# Designing a nanobody against a Sphingomonas DUF4142 protein

Our target is the DUF4142 domain-containing protein from Sphingomonas crocodyli.

Target sequence: MSAQTYVMKAGASDLYEKTASQIALESTTNPGVKSFATMMVSDHSQSSAKVKAAAAKSGLTVKPPVLEPKQQSMIAALRATKGPARDALYISQQKAAHQEALALHQSYGKSGTSVPLKTAAGEIVPVVQHHIEILAKMK

Starting nanobody, numbered sequentially along the chain: QVQLQESGGGLVQAGGSLRLSCKASGITISDYLMTWYRQAPGKERELVALILGDIVVNTVDSVKGRFTISRDNVQNTVYLEMNNLKPEDTAVYYCNAIAMRGSGLYWGQGTQVTVSS

Predicted starting complex, target first:
Amino acid sequence: MSAQTYVMKAGASDLYEKTASQIALESTTNPGVKSFATMMVSDHSQSSAKVKAAAAKSGLTVKPPVLEPKQQSMIAALRATKGPARDALYISQQKAAHQEALALHQSYGKSGTSVPLKTAAGEIVPVVQHHIEILAKMK
Amino acid sequence: QVQLQESGGGLVQAGGSLRLSCKASGITISDYLMTWYRQAPGKERELVALILGDIVVNTVDSVKGRFTISRDNVQNTVYLEMNNLKPEDTAVYYCNAIAMRGSGLYWGQGTQVTVSS
Repeated sequence: MSAQTYVMKAGASDLYEKTASQIALESTTNPGVKSFATMMVSDHSQSSAKVKAAAAKSGLTVKPPVLEPKQQSMIAALRATKGPARDALYISQQKAAHQEALALHQSYGKSGTSVPLKTAAGEIVPVVQHHIEILAKMK
Repeated sequence: QVQLQESGGGLVQAGGSLRLSCKASGITISDYLMTWYRQAPGKERELVALILGDIVVNTVDSVKGRFTISRDNVQNTVYLEMNNLKPEDTAVYYCNAIAMRGSGLYWGQGTQVTVSS
């Protein structure tokens, strides 16, 4: 995967996570969901900053991130739900999306060609792993 | 190889009922977020109902209480039961499948529903 493709996919992933978590925060009364979604907005903003800085060190021009078509459909599904059903859908989506994010960052950290971006990916992996551990305890 | 095939559309009088079917092949619908969308002429496509596991949502206020999504995992088919139809329900109805794992996003070709007054 090229450095440019990694930056694009990492940016889309973080945008999805922030957007989905902001939607959950609009309505949730579940303290666990509220705590997790707050962490998602913070941690994925920091992840985006790391990738942006590393991309600049690699001489890449970073475009504003955009949601991929699947991510757009996942966001539409969250907006169309409310109450406990939204919380349940959010957690289901978060479990799947974090597995994909882990694979993305692990793959680039192992086999990427840009040293600054490999370093950023390697720093993001344990953050994503921590999120996965939290999600595994949630219902 | 993945196909979503809608059927059950047609012309119906206001107040009538229709049941739309979305038969899937190449995927197992119980592993997917299954959604019905509709698109009326000159309007954006809008989400109407969704099902994922035990999560069932009938989400458009104008259809609330009139439309019900369900599924039959043996027939690998999703349904949209539409009751008390109104002229504003006239649209092309699309089935959509979103893989919870991987990159799968699939659309059916759509089925026309026309509600006459």

Every structure and binding effect we discuss comes from computation, not from measurement.

## CDR3 and the target's K70

Our first candidate carries I98W, in the binder's CDR3, and predicted affinity decreases sharply. The original isoleucine rests against the target's K70 and S73, but with tryptophan the nanobody cannot be placed reliably. The large ring probably has too little room, and we keep the starting design.

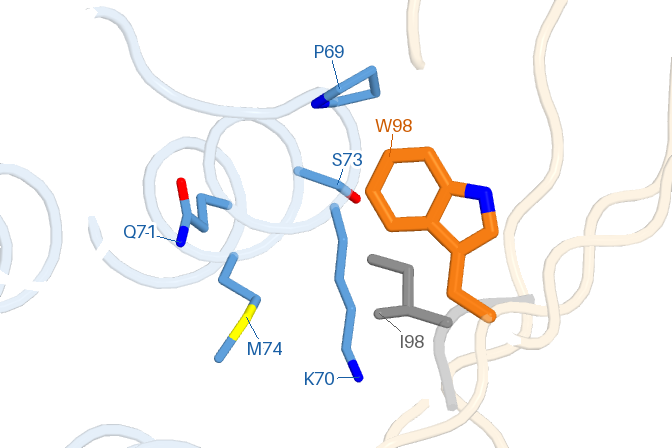
I98W beside target K70, S73 and M74, with the old side chain in gray, the new one in orange and target residues in blue. In every panel, a dashed line is a polar contact in that particular model; the description keeps to bonds found in a majority of the models.

Next we pair S30D with I98V, and this candidate scores above the starting design. Binder position 30, in CDR1, has no steady contact before or after, while the valine keeps target K70 and lets go of S73. A smaller side chain may fit more comfortably at 98, though we cannot separate the mutations. Both go into the best design so far.

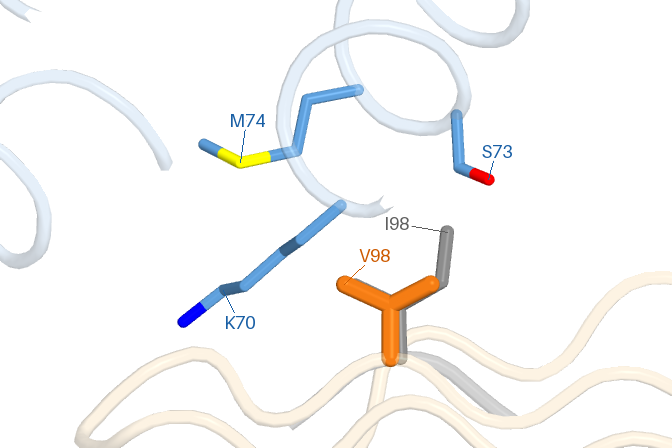
I98V beside target K70, S73 and M74.

## CDR2 and the target from A77 to S92

In CDR2, L52N and V57L together are predicted to be harmful. L52 only grazes the target's L89 and S92, whereas asparagine lies against L89 and hydrogen-bonds to S92. Leucine at 57 keeps target T81 and adds A80. Notice that we gain contacts and still lose ground, so the contacts do not explain this result.

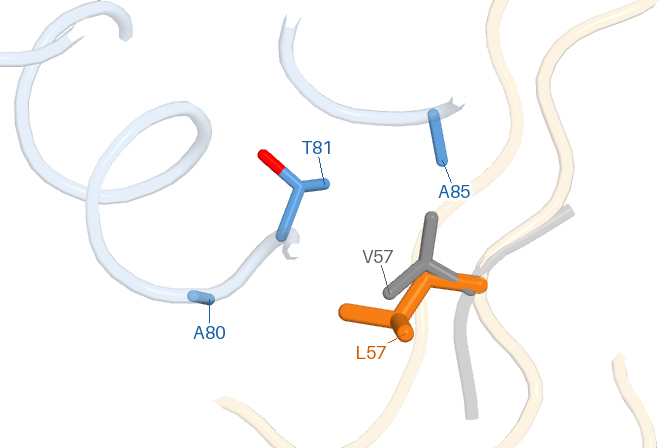
V57L with target A80, T81 and A85.

Now take V57G alone: predicted affinity increases. The valine's contact with target T81 disappears, and binder I55 loses target L89. In return, binder V56 settles against target A85, while binder N58 meets T81 and hydrogen-bonds to the backbone of A80. Glycine's flexible backbone plausibly lets its neighbours approach the target. We carry V57G forward.

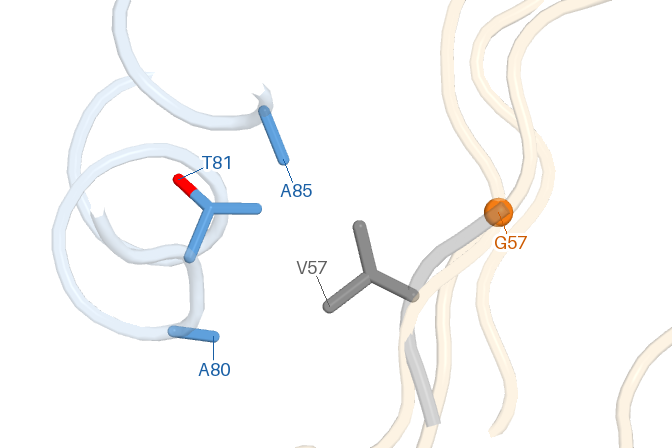
V57G with target A80, T81 and A85.

The candidate with L50G and L52V scores far below the best design so far. Binder L50 had covered the target's A77 and T81, with L52 brushing L89 and S92, and now no dependable binding arrangement emerges. Stripping away the nonpolar side chain at 50 is a likely cause, although 52 shrinks too.

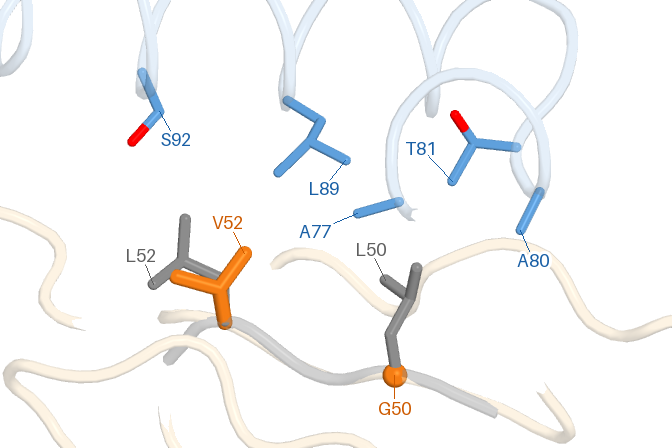
L50G and L52V laid onto the earlier design's pose, near target A77, T81, L89 and S92.

What about V56Y? It is predicted to destabilize the complex. Valine sits against the target's A85 and L89, but tyrosine finds no steady partner. Binder N58 also loses its contacts with target A80 and T81, although I55 regains target L89. The bulky ring seems to undo the arrangement that came with V57G.

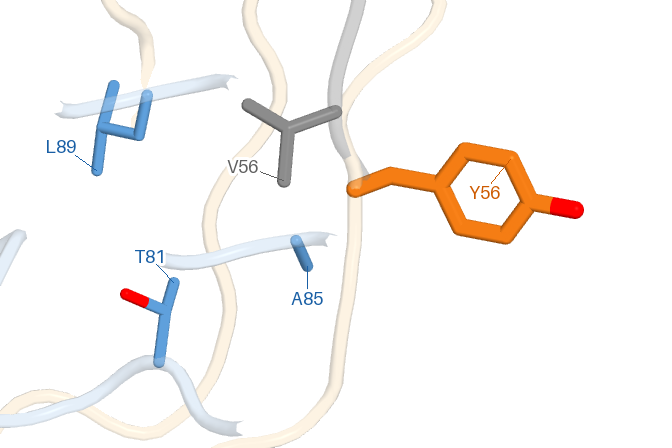
V56Y among target T81, A85 and L89.

When we combine L50V, N58D and G102S, predicted affinity decreases. V50 reaches target A77 but no longer T81. D58 makes a backbone hydrogen bond with target A80 and trades T81 for K82. In CDR3, S102 keeps the backbone bond to target K70 but loses the one to E100. Packing shifts elsewhere as well, so no single mutation can take the blame.

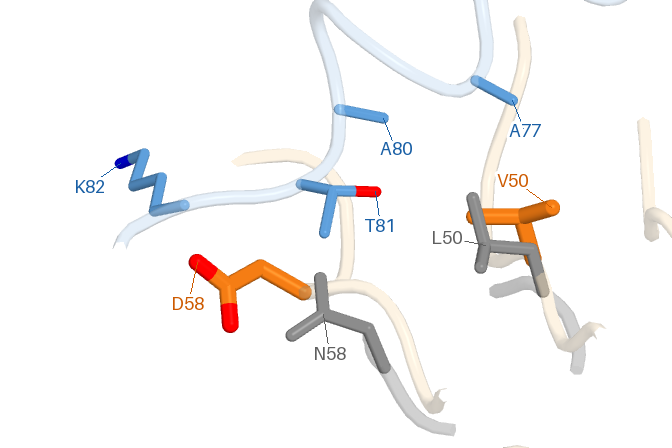
N58D and L50V with target A77, A80, T81 and K82.

## CDR1, CDR3 and the target helices

L33F, in CDR1, is predicted to be very harmful. Leucine only skims the target's A77 and L89, and phenylalanine presses on both. But look at the binder's CDR2: L50 loses target A77, V56 loses A85, and N58 loses its hydrogen bond to A80. The ring appears to make its own contacts by displacing that loop.

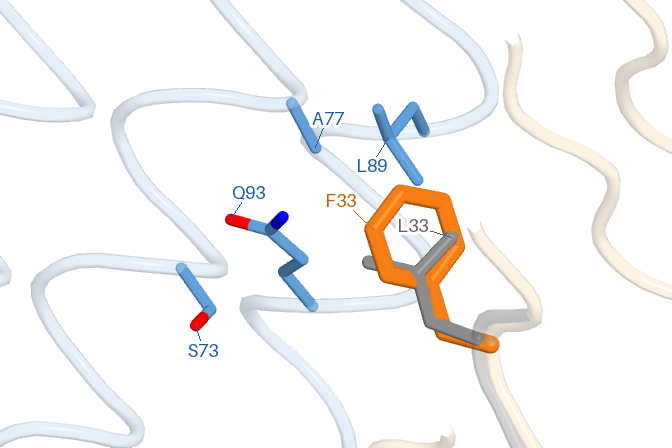
L33F facing target S73, A77, L89 and Q93.

With R101K, predicted affinity is essentially unchanged. This CDR3 arginine lies along the target's A96 and Q99, while lysine has only glancing contact with K70 and E100. The arginine's packing apparently contributes little, but without a gain we keep R101.

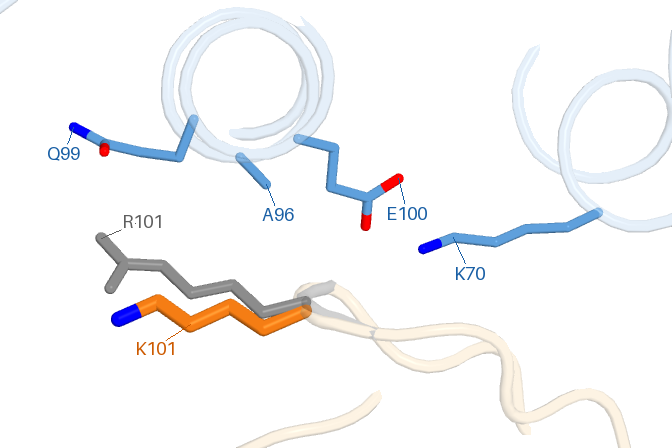
R101K near target K70, A96, Q99 and E100.

Three CDR3 mutations, N96S, G104Q and L105F, together score below the best design so far. Position 96 gives up a faint contact with target S73, and 104 picks up a faint one with K70. F105 extends from target P69 onto K70 and S73, and binder L33 and L47 gain packing too. However, binder G102 loses its backbone hydrogen bond to target E100, which may outweigh those additions.

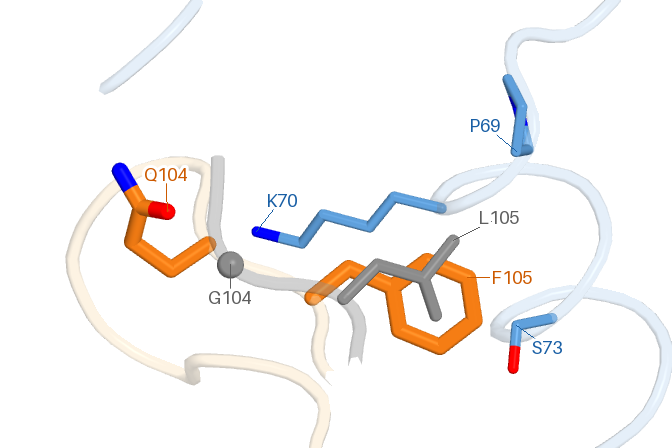
L105F and G104Q beside target P69, K70 and S73.

Back at position 98, V98L is predicted to destabilize the complex. Leucine touches the target's S73 and M74 as well as K70, while the binder's framework residue L47 loses target A76. Together with the isoleucine and tryptophan results, this suggests that extra bulk here disturbs how the nanobody sits.

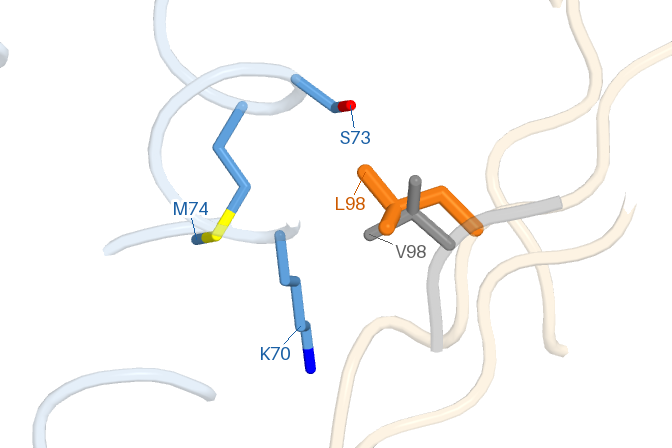
V98L beside target K70, S73 and M74.

## Across CDR2 and CDR3

Pair I55D with M100I, and predicted affinity decreases steeply. Binder I55 had rested on target A88, and M100 on S92, Q93 and A96; the new candidate has no trustworthy placement. A charge against nonpolar A88 could be responsible, as could a branched side chain replacing flexible methionine.

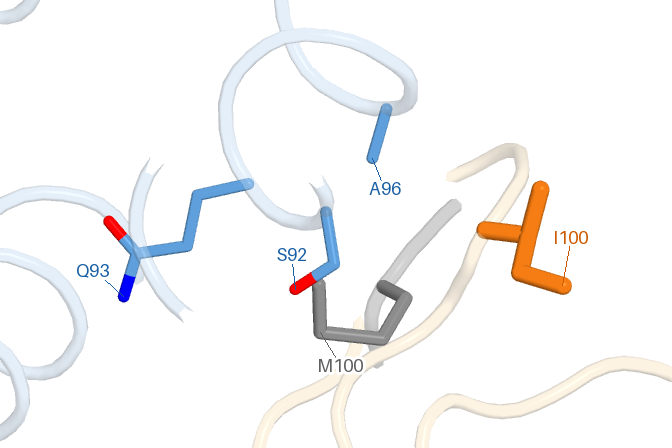
M100I with target S92, Q93 and A96.

Our next candidate combines I29V, N58H and S103D, and it is predicted to stabilize the complex. Binder positions 29 and 103 have no steady target contact in either form. H58 preserves the hydrogen bond to target A80's backbone and the packing on T81, and it also reaches A85, while binder L47 loses target A76. The histidine ring is a tempting explanation, but it is never tested alone. All three mutations join the best design so far.

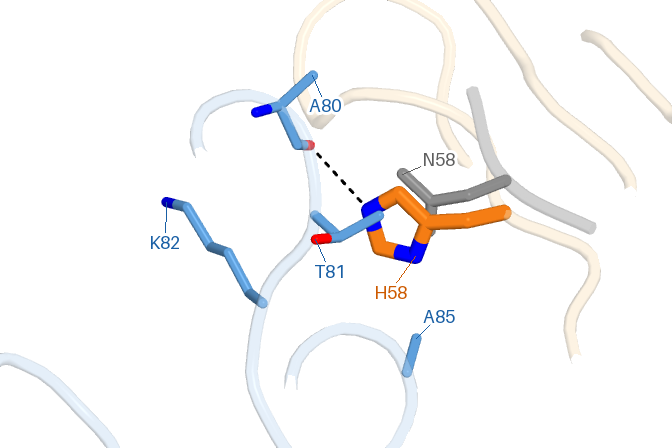
N58H with target A80, T81, K82 and A85.

V56I with G102Y scores below that design. Isoleucine keeps valine's target partners, A85 and L89, while Y102 retains the backbone hydrogen bond to target K70 and drops the one to E100. We saw the same loss with serine, so glycine may allow a loop shape that reaches both. Neither replacement is tested alone, however.

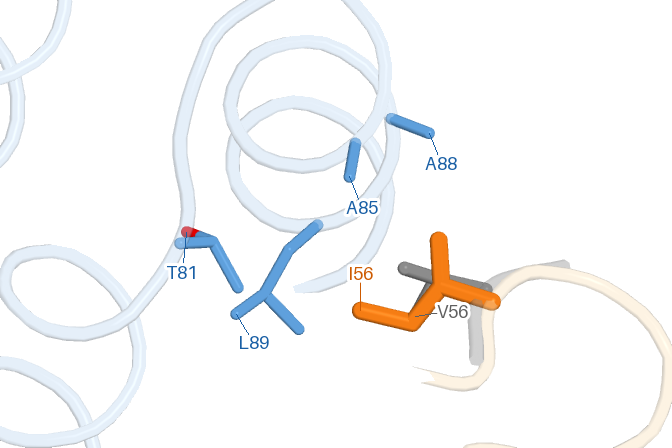
V56I among target T81, A85, A88 and L89.

Together, L33I, I55L and M100R are predicted to destabilize the complex severely. Beforehand, L33 lightly touches target A77 and L89, I55 meets A88 and S92, and M100 meets S92 and Q93. Afterwards we have no reliable complex to inspect. Altered branching or the added charge might spoil the fit, but we cannot tell which.

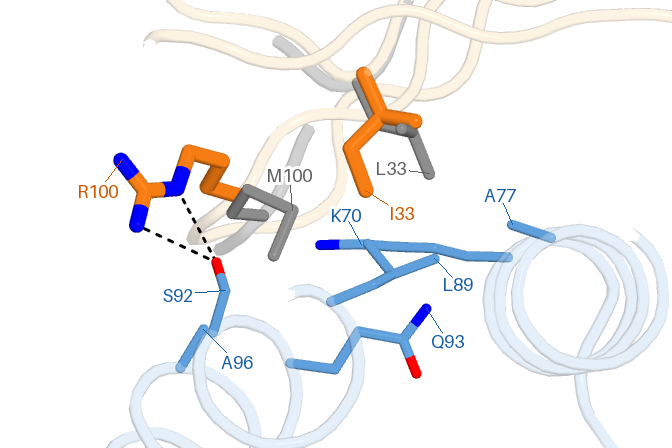
M100R and L33I with target A77, L89, S92, Q93 and A96.

R101G is predicted to be harmless, with no real gain either. Packing on the target's A96 and Q99 gives way to light touches on K70, A96 and E100. Since both lysine and glycine are tolerated, this side chain looks dispensable. The best design so far still keeps its arginine.

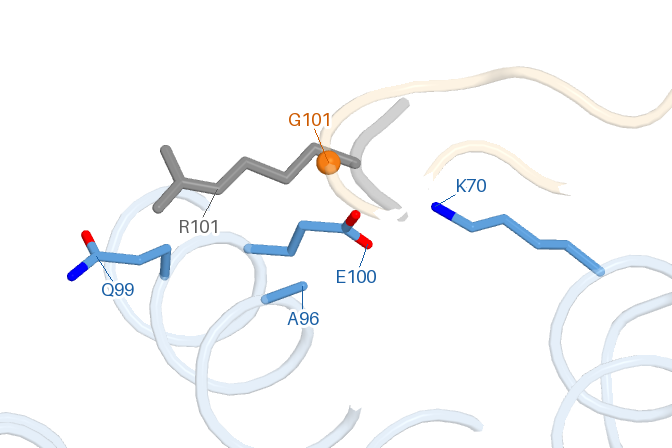
R101G near target K70, A96, Q99 and E100.

On its own, I55K scores far below the best design so far. Isoleucine fits against the target's A88 and S92, whereas lysine scarcely reaches S92, and the binder's neighbouring V56 loses both A85 and L89. This largely nonpolar patch seems unsuited to a charge, which also fits the earlier candidate containing I55D.

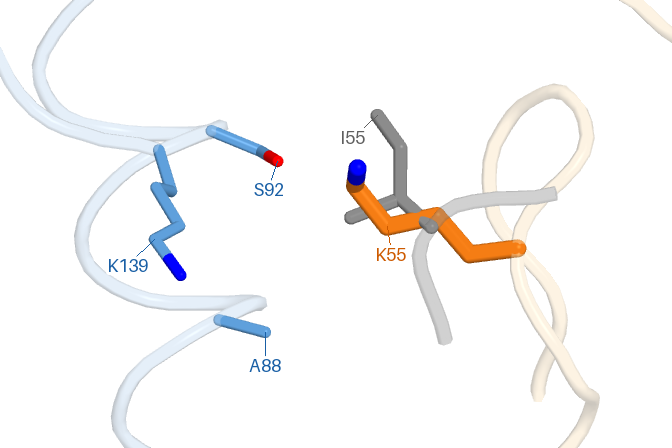
I55K with target A88, S92 and K139.

With M100D, predicted affinity decreases. Methionine lies along the target's S92 and Q93; aspartate leaves them, touching A96 and making a backbone hydrogen bond to K70. Binder R101 also gains contact with target E100. A short, charged side chain probably cannot replace methionine's long, nonpolar reach, so M100 stays.

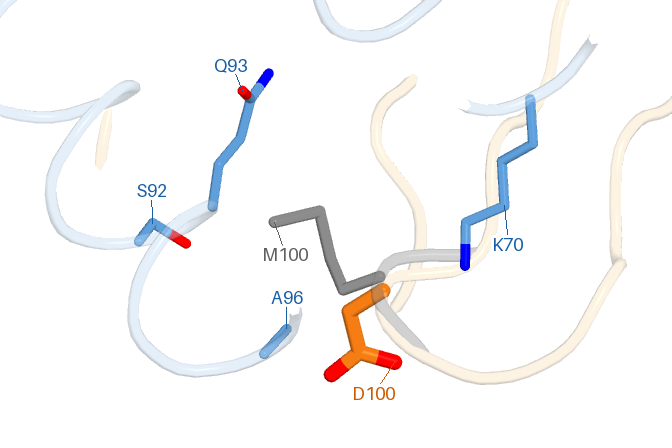
M100D with target K70, S92, Q93 and A96.

## The whole interface

The best design overall carries I29V, S30D, V57G, N58H, I98V and S103D. It scores far above the starting nanobody, and its interface is predicted with confidence.

Final sequence: QVQLQESGGGLVQAGGSLRLSCKASGITVDDYLMTWYRQAPGKERELVALILGDIVGHTVDSVKGRFTISRDNVQNTVYLEMNNLKPEDTAVYYCNAVAMRGDGLYWGQGTQVTVSS

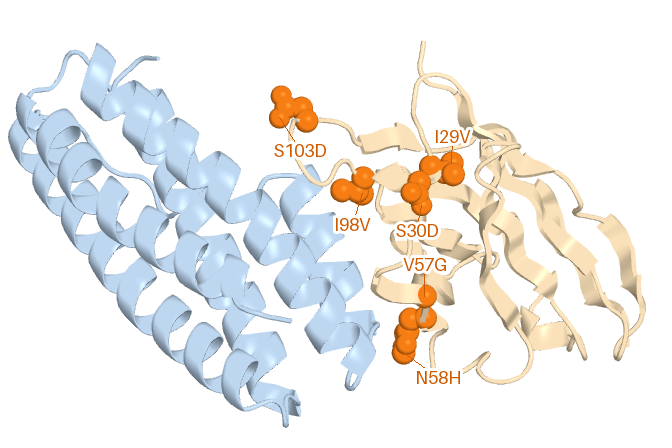
The whole final complex, with the target in pale blue, the binder in pale orange and side chains that differ from the start as orange spheres.

So what does this target want? In CDR2, the predictions favor medium-sized nonpolar side chains: L50 on target A77 and T81, I55 on A88 and S92, and V56 on A85 and L89. They favor glycine at 57, followed by a residue such as histidine that hydrogen-bonds to target A80's backbone and packs on T81. In the final model the framework joins in, with L47 on target A80 and D61 forming a salt bridge to K82, though neither position is varied.

In CDR3, they favor compact valine at 98, methionine at 100 along target S92 and Q93, and probably glycine at 102. The backbones of binder A99 and G102 hold target K70, G102 also reaches E100, and binder L105 covers target P69. Position 101 tolerates both replacements we see.

The predictions argue against extra bulk at binder positions 33, 56 and 98, charge at 55 or 100, and trimming 50 and 52 together. Above all, they favor side chains that leave their neighbours' packing and hydrogen bonds intact, even when a larger one would touch more of the target.